# Nanobody design against an SHSP domain-containing protein from Mesangiospermae

Target sequence: FREDSMVIDVGEPADWVKINVRQTKECFEIYALVPGLLREEVHVQSDPAGRLVITGDPDQPDNPWGITAFKKVINLPLRIDPHQTSAVVTLHGQLFVRAPFGHPDM

Starting nanobody, numbered sequentially like the target: EVQLVESGGGLVQPGGSLRLSCAASGYTFSIQIMGWYRQAPGKGREFVAAIFIGGATNYADSVKGRFTISRDNSKNTVYLQMNSLRAEDTAVYYCAANLAGRGYDPYWGQGTQVTVSS

Structure prediction before any mutation:
Amino acid sequence: FREDSMVIDVGEPADWVKINVRQTKECFEIYALVPGLLREEVHVQSDPAGRLVITGDPDQPDNPWGITAFKKVINLPLRIDPHQTSAVVTLHGQLFVRAPFGHPDM
Amino acid sequence: EVQLVESGGGLVQPGGSLRLSCAASGYTFSIQIMGWYRQAPGKGREFVAAIFIGGATNYADSVKGRFTISRDNSKNTVYLQMNSLRAEDTAVYYCAANLAGRGYDPYWGQGTQVTVSS
Repeated sequence: FREDSMVIDVGEPADWVKINVRQTKECFEIYALVPGLLREEVHVQSDPAGRLVITGDPDQPDNPWGITAFKKVINLPLRIDPHQTSAVVTLHGQLFVRAPFGHPDM
Repeated sequence: EVQLVESGGGLVQPGGSLRLSCAASGYTFSIQIMGWYRQAPGKGREFVAAIFIGGATNYADSVKGRFTISRDNSKNTVYLQMNSLRAEDTAVYYCAANLAGRGYDPYWGQGTQVTVSS
């Protein structure tokens, strides 16, 4: 499963944000490294066609690390259910998104 | 709970090379970014280089092409390879870390002196 061709930067490239996509029998699992950002600074949006958008917006734009805003669009190959899509930030600062497969008429 | 210990500083001639090391210990799983700052006499601390947990790097313009930051994940150690050293690189070099969930303020090491003189 090759995730590099499905992930697009909108605006300035954010190579410091790494995204890995895994497909299971029932869902997509998206693992994103978003170093230096708090959960409140990261947002996930999706649609039934399989478009998943991860944005980061640092509360301190002059932070000592040079962390900037980013927008990653992930074009998943199957339909998903946005109502059941979940996102959490782990204890180690990794964003985990679980996007279950959707119904064709949704 | 994270400790940062720098090493590798010293006296070097202009044009020479030096490699700094920063060993992290304690709860190192929280480290998101490691980097280097430096402070010359009479000046504030200035950014030198950073390496993000995913491997991306960032450098100050004044050191691009001369300094390389790298990480040995097996040792929780970050290195700064400094080549083509100049007198203006003379400073105390500080290791710095960004910890997950703790905001933006760096956690600092104790510093290591780098002196470039003929």

All structures, and all verdicts on whether a change strengthened, weakened or maintained binding, came from computation rather than measurement.

## CDR2 at the target's Trp16, Leu33 and Pro35

Round 1 put isoleucine in place of the nanobody's Phe52, and predicted affinity fell sharply. The phenyl ring had rested against target Trp16 and Pro35, whereas the variant could not be placed reliably. A branched aliphatic side chain probably could not replace that flat surface.

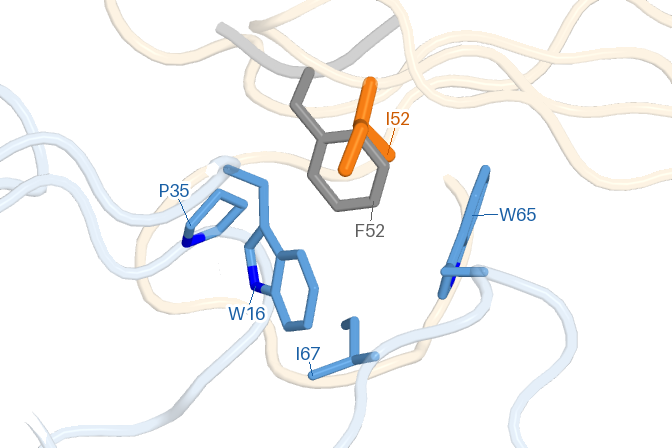
Isoleucine in place of Phe52, with the old side chain in gray, the new one in orange, and target Trp16, Pro35, Trp65 and Ile67 in blue. Here and below, any dashes link polar atoms that lie close in one sampled model; a bond that most other predictions lack is treated as absent in the text.

With asparagine in place of Ile53 in round 2, predicted affinity rose, and the change was kept. Isoleucine had touched target Leu33 and Pro35, while asparagine touched only Leu33. The binder's Ile33 picked up Pro35, and its Gln32 lost a hydrogen bond to the backbone of target His92. These shifts did not clearly explain the gain.

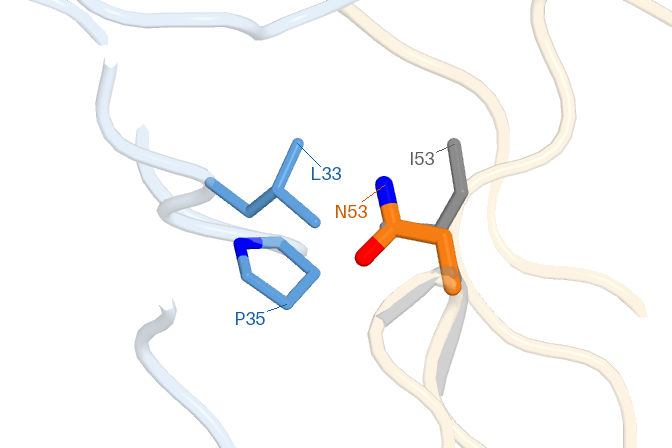
Asparagine in place of Ile53, beside target Leu33 and Pro35.

## CDR1 and CDR3 at the target's loops

Round 3 combined serine in place of Phe29, tyrosine in place of Ser30, histidine in place of Asn98 and phenylalanine in place of Tyr104. This variant outperformed the best design so far in silico, and all four changes were carried forward.

In CDR1, Ser29 hydrogen-bonded to target His92, against which Phe29 had packed. Tyr30 lay against target Leu91 and His92, where serine had made no stable contact. In CDR3, His98 kept target Trp65 and added Gly36. Phe104 lost the tyrosine's hydrogen bonds to target Glu41, Asp59 and Trp65, but added Gly36 and Pro58 to its packing against Gln60, Asn63, Pro64, Trp65 and Ile67.

Elsewhere, the binder's Gln32 bonded to the backbone of target Gly36, while its Ala50 and Phe52 reached target Trp65 and Ile67, respectively. This round alone could not assign the gain to any one change.

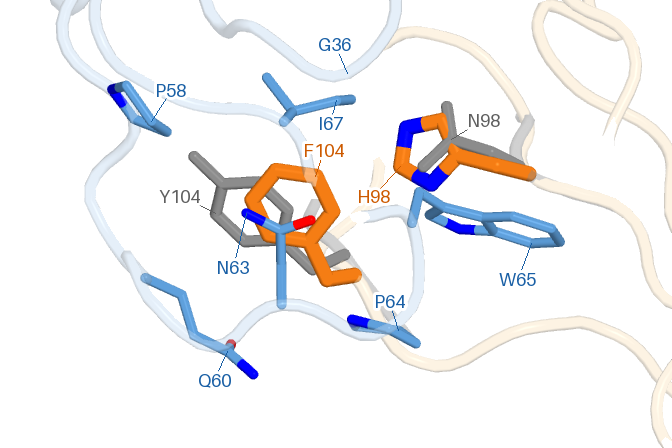
Phenylalanine in place of Tyr104 and histidine in place of Asn98, with target Gly36, Pro58, Gln60, Asn63, Pro64, Trp65 and Ile67.

## CDR2 and CDR1 around the target's Pro35

Round 4 retested isoleucine in place of Phe52 on the updated design, which became far less likely to bind, by the model. The ring had been contacting target Trp16, Pro35 and Ile67, and again no dependable pose emerged without it. Hydrophobicity alone appeared insufficient here.

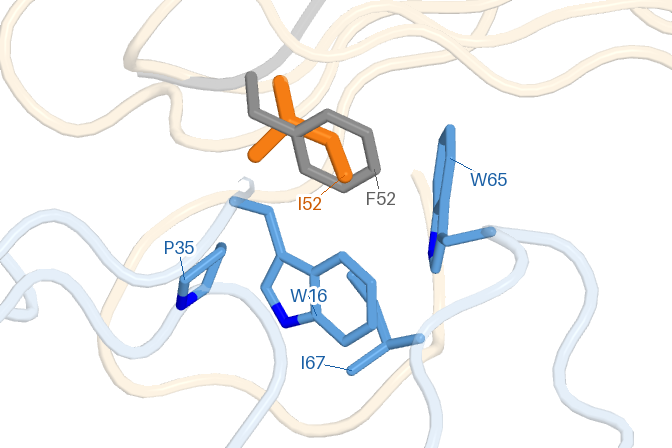
Isoleucine in place of Phe52, among target Trp16, Pro35, Trp65 and Ile67.

Asparagine in place of Gln32, in round 5, gave a much lower predicted affinity. Glutamine had packed against target Pro35 and hydrogen-bonded to the Gly36 backbone. The variant's position was uncertain, but an amide one carbon shorter may have been unable to reach that backbone.

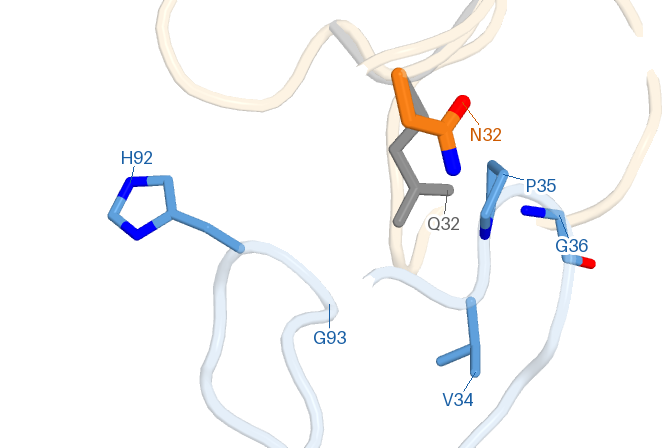
Asparagine in place of Gln32, overlaid on the earlier design's pose near target Pro35, Gly36 and His92.

## CDR1 at the target's Leu91 and His92

Predicted affinity fell in round 6, with histidine in place of Tyr30. The smaller ring retained target His92 but no longer reached Leu91. The binder also lost the hydrogen bond from Ser29 and the packing from Ala100, both to target His92, along with the contact between its Pro106 and target Pro64.

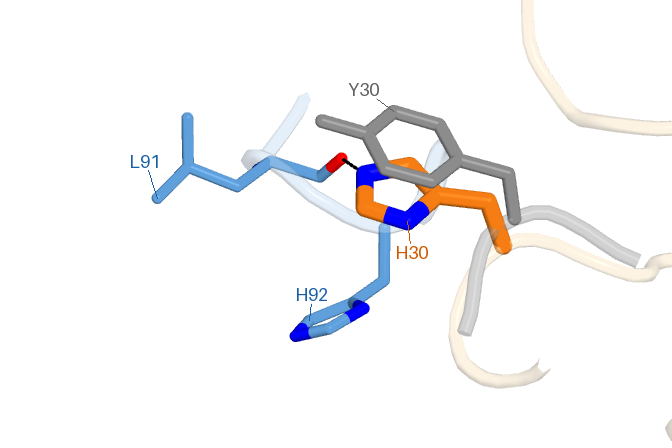
Histidine in place of Tyr30, next to target Leu91 and His92.

Round 7 restored serine in place of Tyr30, and the variant underperformed in silico. Serine only grazed target His92 and missed Leu91. Both replacements suggested that a large ring spanning these target residues was useful, and that Tyr30 had contributed to the gain in round 3.

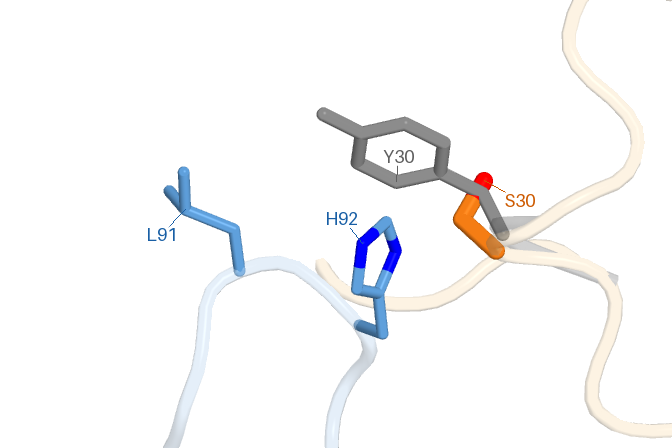
Serine in place of Tyr30, with target Leu91 and His92.

## CDR3 at the target's Trp65

Returning to asparagine in place of His98 in round 8 left predicted affinity about level, so histidine stayed. Asparagine gave up target Gly36 but hydrogen-bonded to Trp65 while still packing against it, and the binder's Phe104 gained target Leu37. His98 therefore seemed dispensable for the gain in round 3.

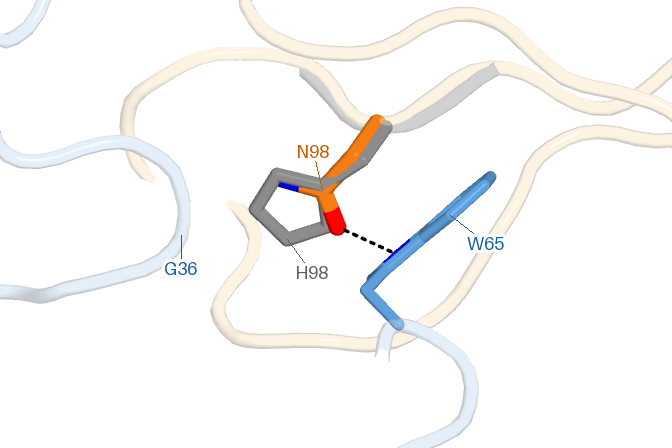
Asparagine in place of His98, beside target Gly36 and Trp65.

## CDR2 at the target's Trp16 and Leu33

In round 9, asparagine in place of Phe52 made the nanobody much less likely to bind, by the model. No reliable complex was obtained. A small polar amide was presumably a poor substitute for a ring against the largely nonpolar Trp16, Pro35 and Ile67 of the target.

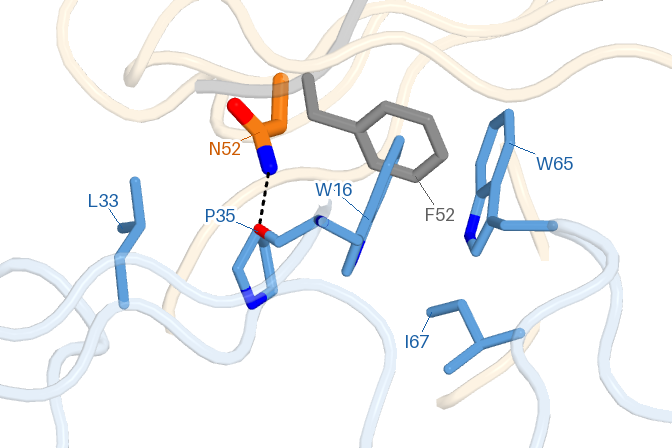
Asparagine in place of Phe52, among target Trp16, Leu33, Pro35, Trp65 and Ile67.

Round 10 introduced tryptophan in place of Asn53, and predicted affinity dropped steeply. The indole kept asparagine's contact with target Leu33 and extended to His92 and Gln94, so touching more of the target did not help. Since asparagine had also beaten isoleucine, the position may suit a compact polar residue.

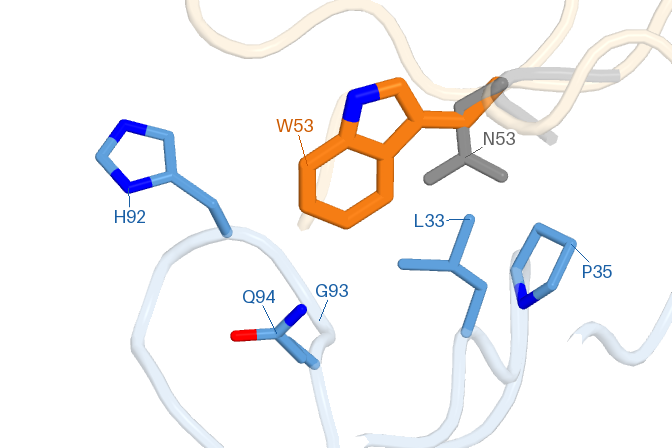
Tryptophan in place of Asn53, with target Leu33, Pro35, His92 and Gln94.

## CDR3 and CDR1 around the target's Trp65

Methionine in place of His98 made no clear difference to predicted affinity in round 11 and was not adopted. It added target Pro35 and Ile67 to histidine's Gly36 and Trp65, and the backbone of binder Phe104 bonded to target Trp65. However, the binder's Ile33, Ala96 and Phe104 lost packing against target Pro35, Trp65 and Pro64, respectively. The gains and losses may have cancelled.

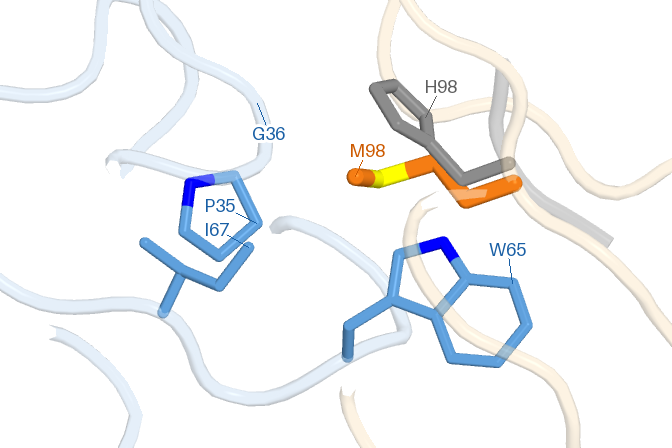
Methionine in place of His98, near target Pro35, Gly36, Trp65 and Ile67.

With leucine in place of the binder's Ile33, the round 12 variant underperformed badly in silico. Isoleucine had bridged target Pro35 and Trp65, whereas leucine touched only Trp65, and the binder's Phe104 also lost that tryptophan. Because the two side chains are isomers, the position of the branch probably mattered.

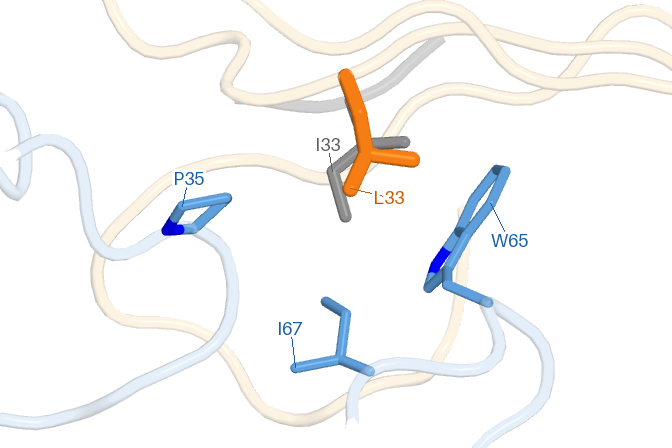
Leucine in place of binder Ile33, with target Pro35, Trp65 and Ile67.

Round 13 placed proline in the position of Ala97, and predicted affinity was far lower. Alanine had only brushed target Trp65, and the variant had no trustworthy pose. Proline restricts the backbone and removes its amide hydrogen, so it may have distorted the base of CDR3.

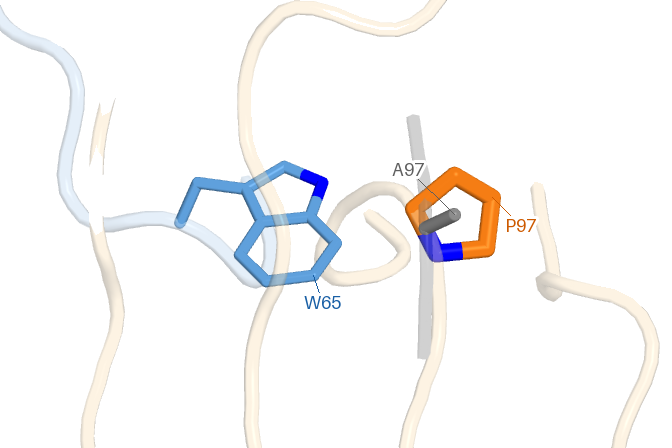
Proline in place of Ala97, superimposed on the earlier design's pose beside target Trp65.

## CDR2 at the target's Trp16 and Lys18

Predicted affinity fell heavily in round 14, with aspartate in place of Gly54. Glycine had made only marginal contact with target Lys18 and Leu33. Although the lysine offered an opposite charge, the variant could not be docked with confidence. The loop may have needed glycine's small size or backbone freedom.

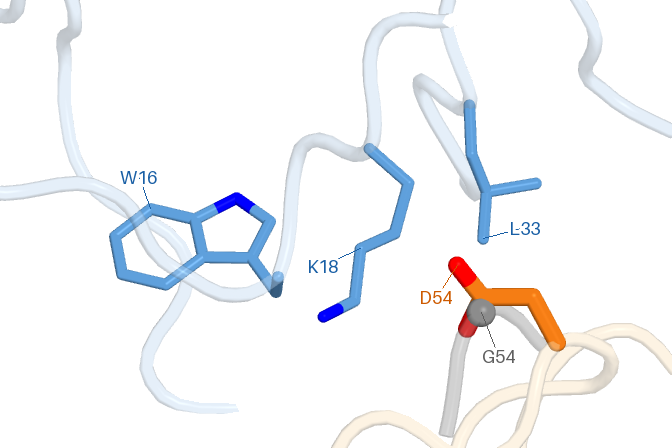
Aspartate in place of Gly54, near target Trp16, Lys18 and Leu33.

Tyrosine in place of Phe52 raised predicted affinity in round 15 and was retained. The ring still packed against target Trp16, Pro35 and Ile67, and the residue gained a hydrogen bond to the Trp65 backbone, presumably through its hydroxyl. The binder's Gln32 regained its bond to the backbone of target His92, while Ser29 lost its side-chain bond to that histidine. Unlike isoleucine and asparagine, tyrosine preserved the aromatic face while adding a polar anchor, which likely explained the gain.

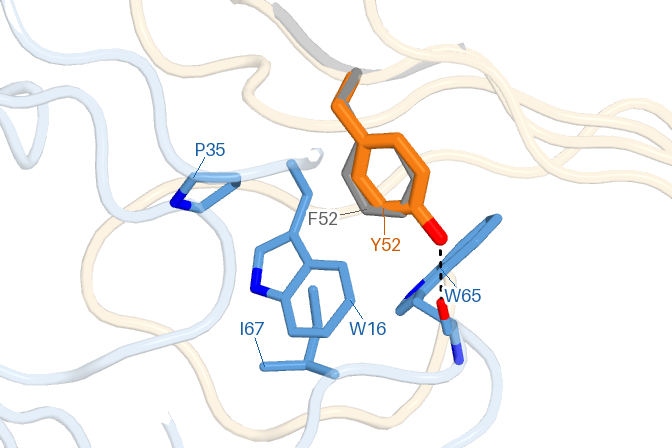
Tyrosine in place of Phe52, among target Trp16, Pro35, Trp65 and Ile67.

In round 16, isoleucine in place of Gly54 left the design far less likely to bind, by the model. Where glycine had sat lightly against target Lys18 and Leu33, isoleucine yielded no credible pose. Charged and hydrophobic replacements had thus fared alike, pointing to a limit on space or backbone shape.

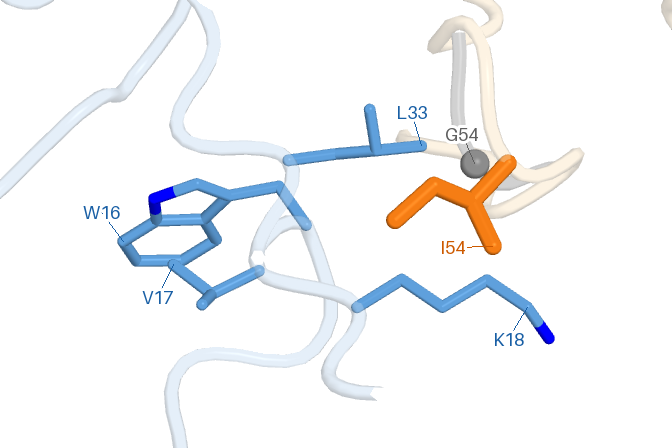
Isoleucine in place of Gly54, overlaid on the earlier design's pose near target Trp16, Val17, Lys18 and Leu33.

## The complete interface

The best design overall came from round 15 and carried Ser29, Tyr30, Tyr52, Asn53, His98 and Phe104. Its predicted affinity was far higher than that of the starting nanobody, and its interface was modelled with confidence.

Final sequence: EVQLVESGGGLVQPGGSLRLSCAASGYTSYIQIMGWYRQAPGKGREFVAAIYNGGATNYADSVKGRFTISRDNSKNTVYLQMNSLRAEDTAVYYCAAHLAGRGFDPYWGQGTQVTVSS

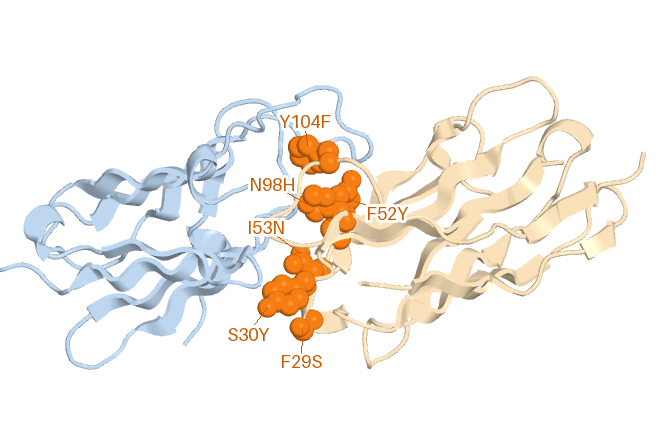
The whole final complex, with the target in pale blue, the binder in pale orange and side chains that differ from the start as orange spheres.

The modelled interface centered on the target's loops at Trp16, Pro35–Gly36, Pro64–Ile67 and Leu91–His92. The predictions favored an aromatic residue at binder position 52, preferably tyrosine, to cover target Trp16, Pro35 and Ile67 and bond to the Trp65 backbone. In CDR1, they favored Tyr30 across target Leu91 and His92, Gln32 reaching the target backbone, and Ile33 bridging target Pro35 and Trp65.

The binder's Phe104 packed broadly along the target loop from Pro58 to Ile67, and framework Tyr37 bonded to the backbone of target Pro64, although neither was tested alone. Binder position 98 accepted histidine, asparagine or methionine, while position 53 did best with asparagine and position 54 with glycine.

The predictions argued against losing the ring at binder position 52, shortening residues 30 or 32, swapping Ile33 for leucine, adding bulk at 53 or 54, and placing proline at 97.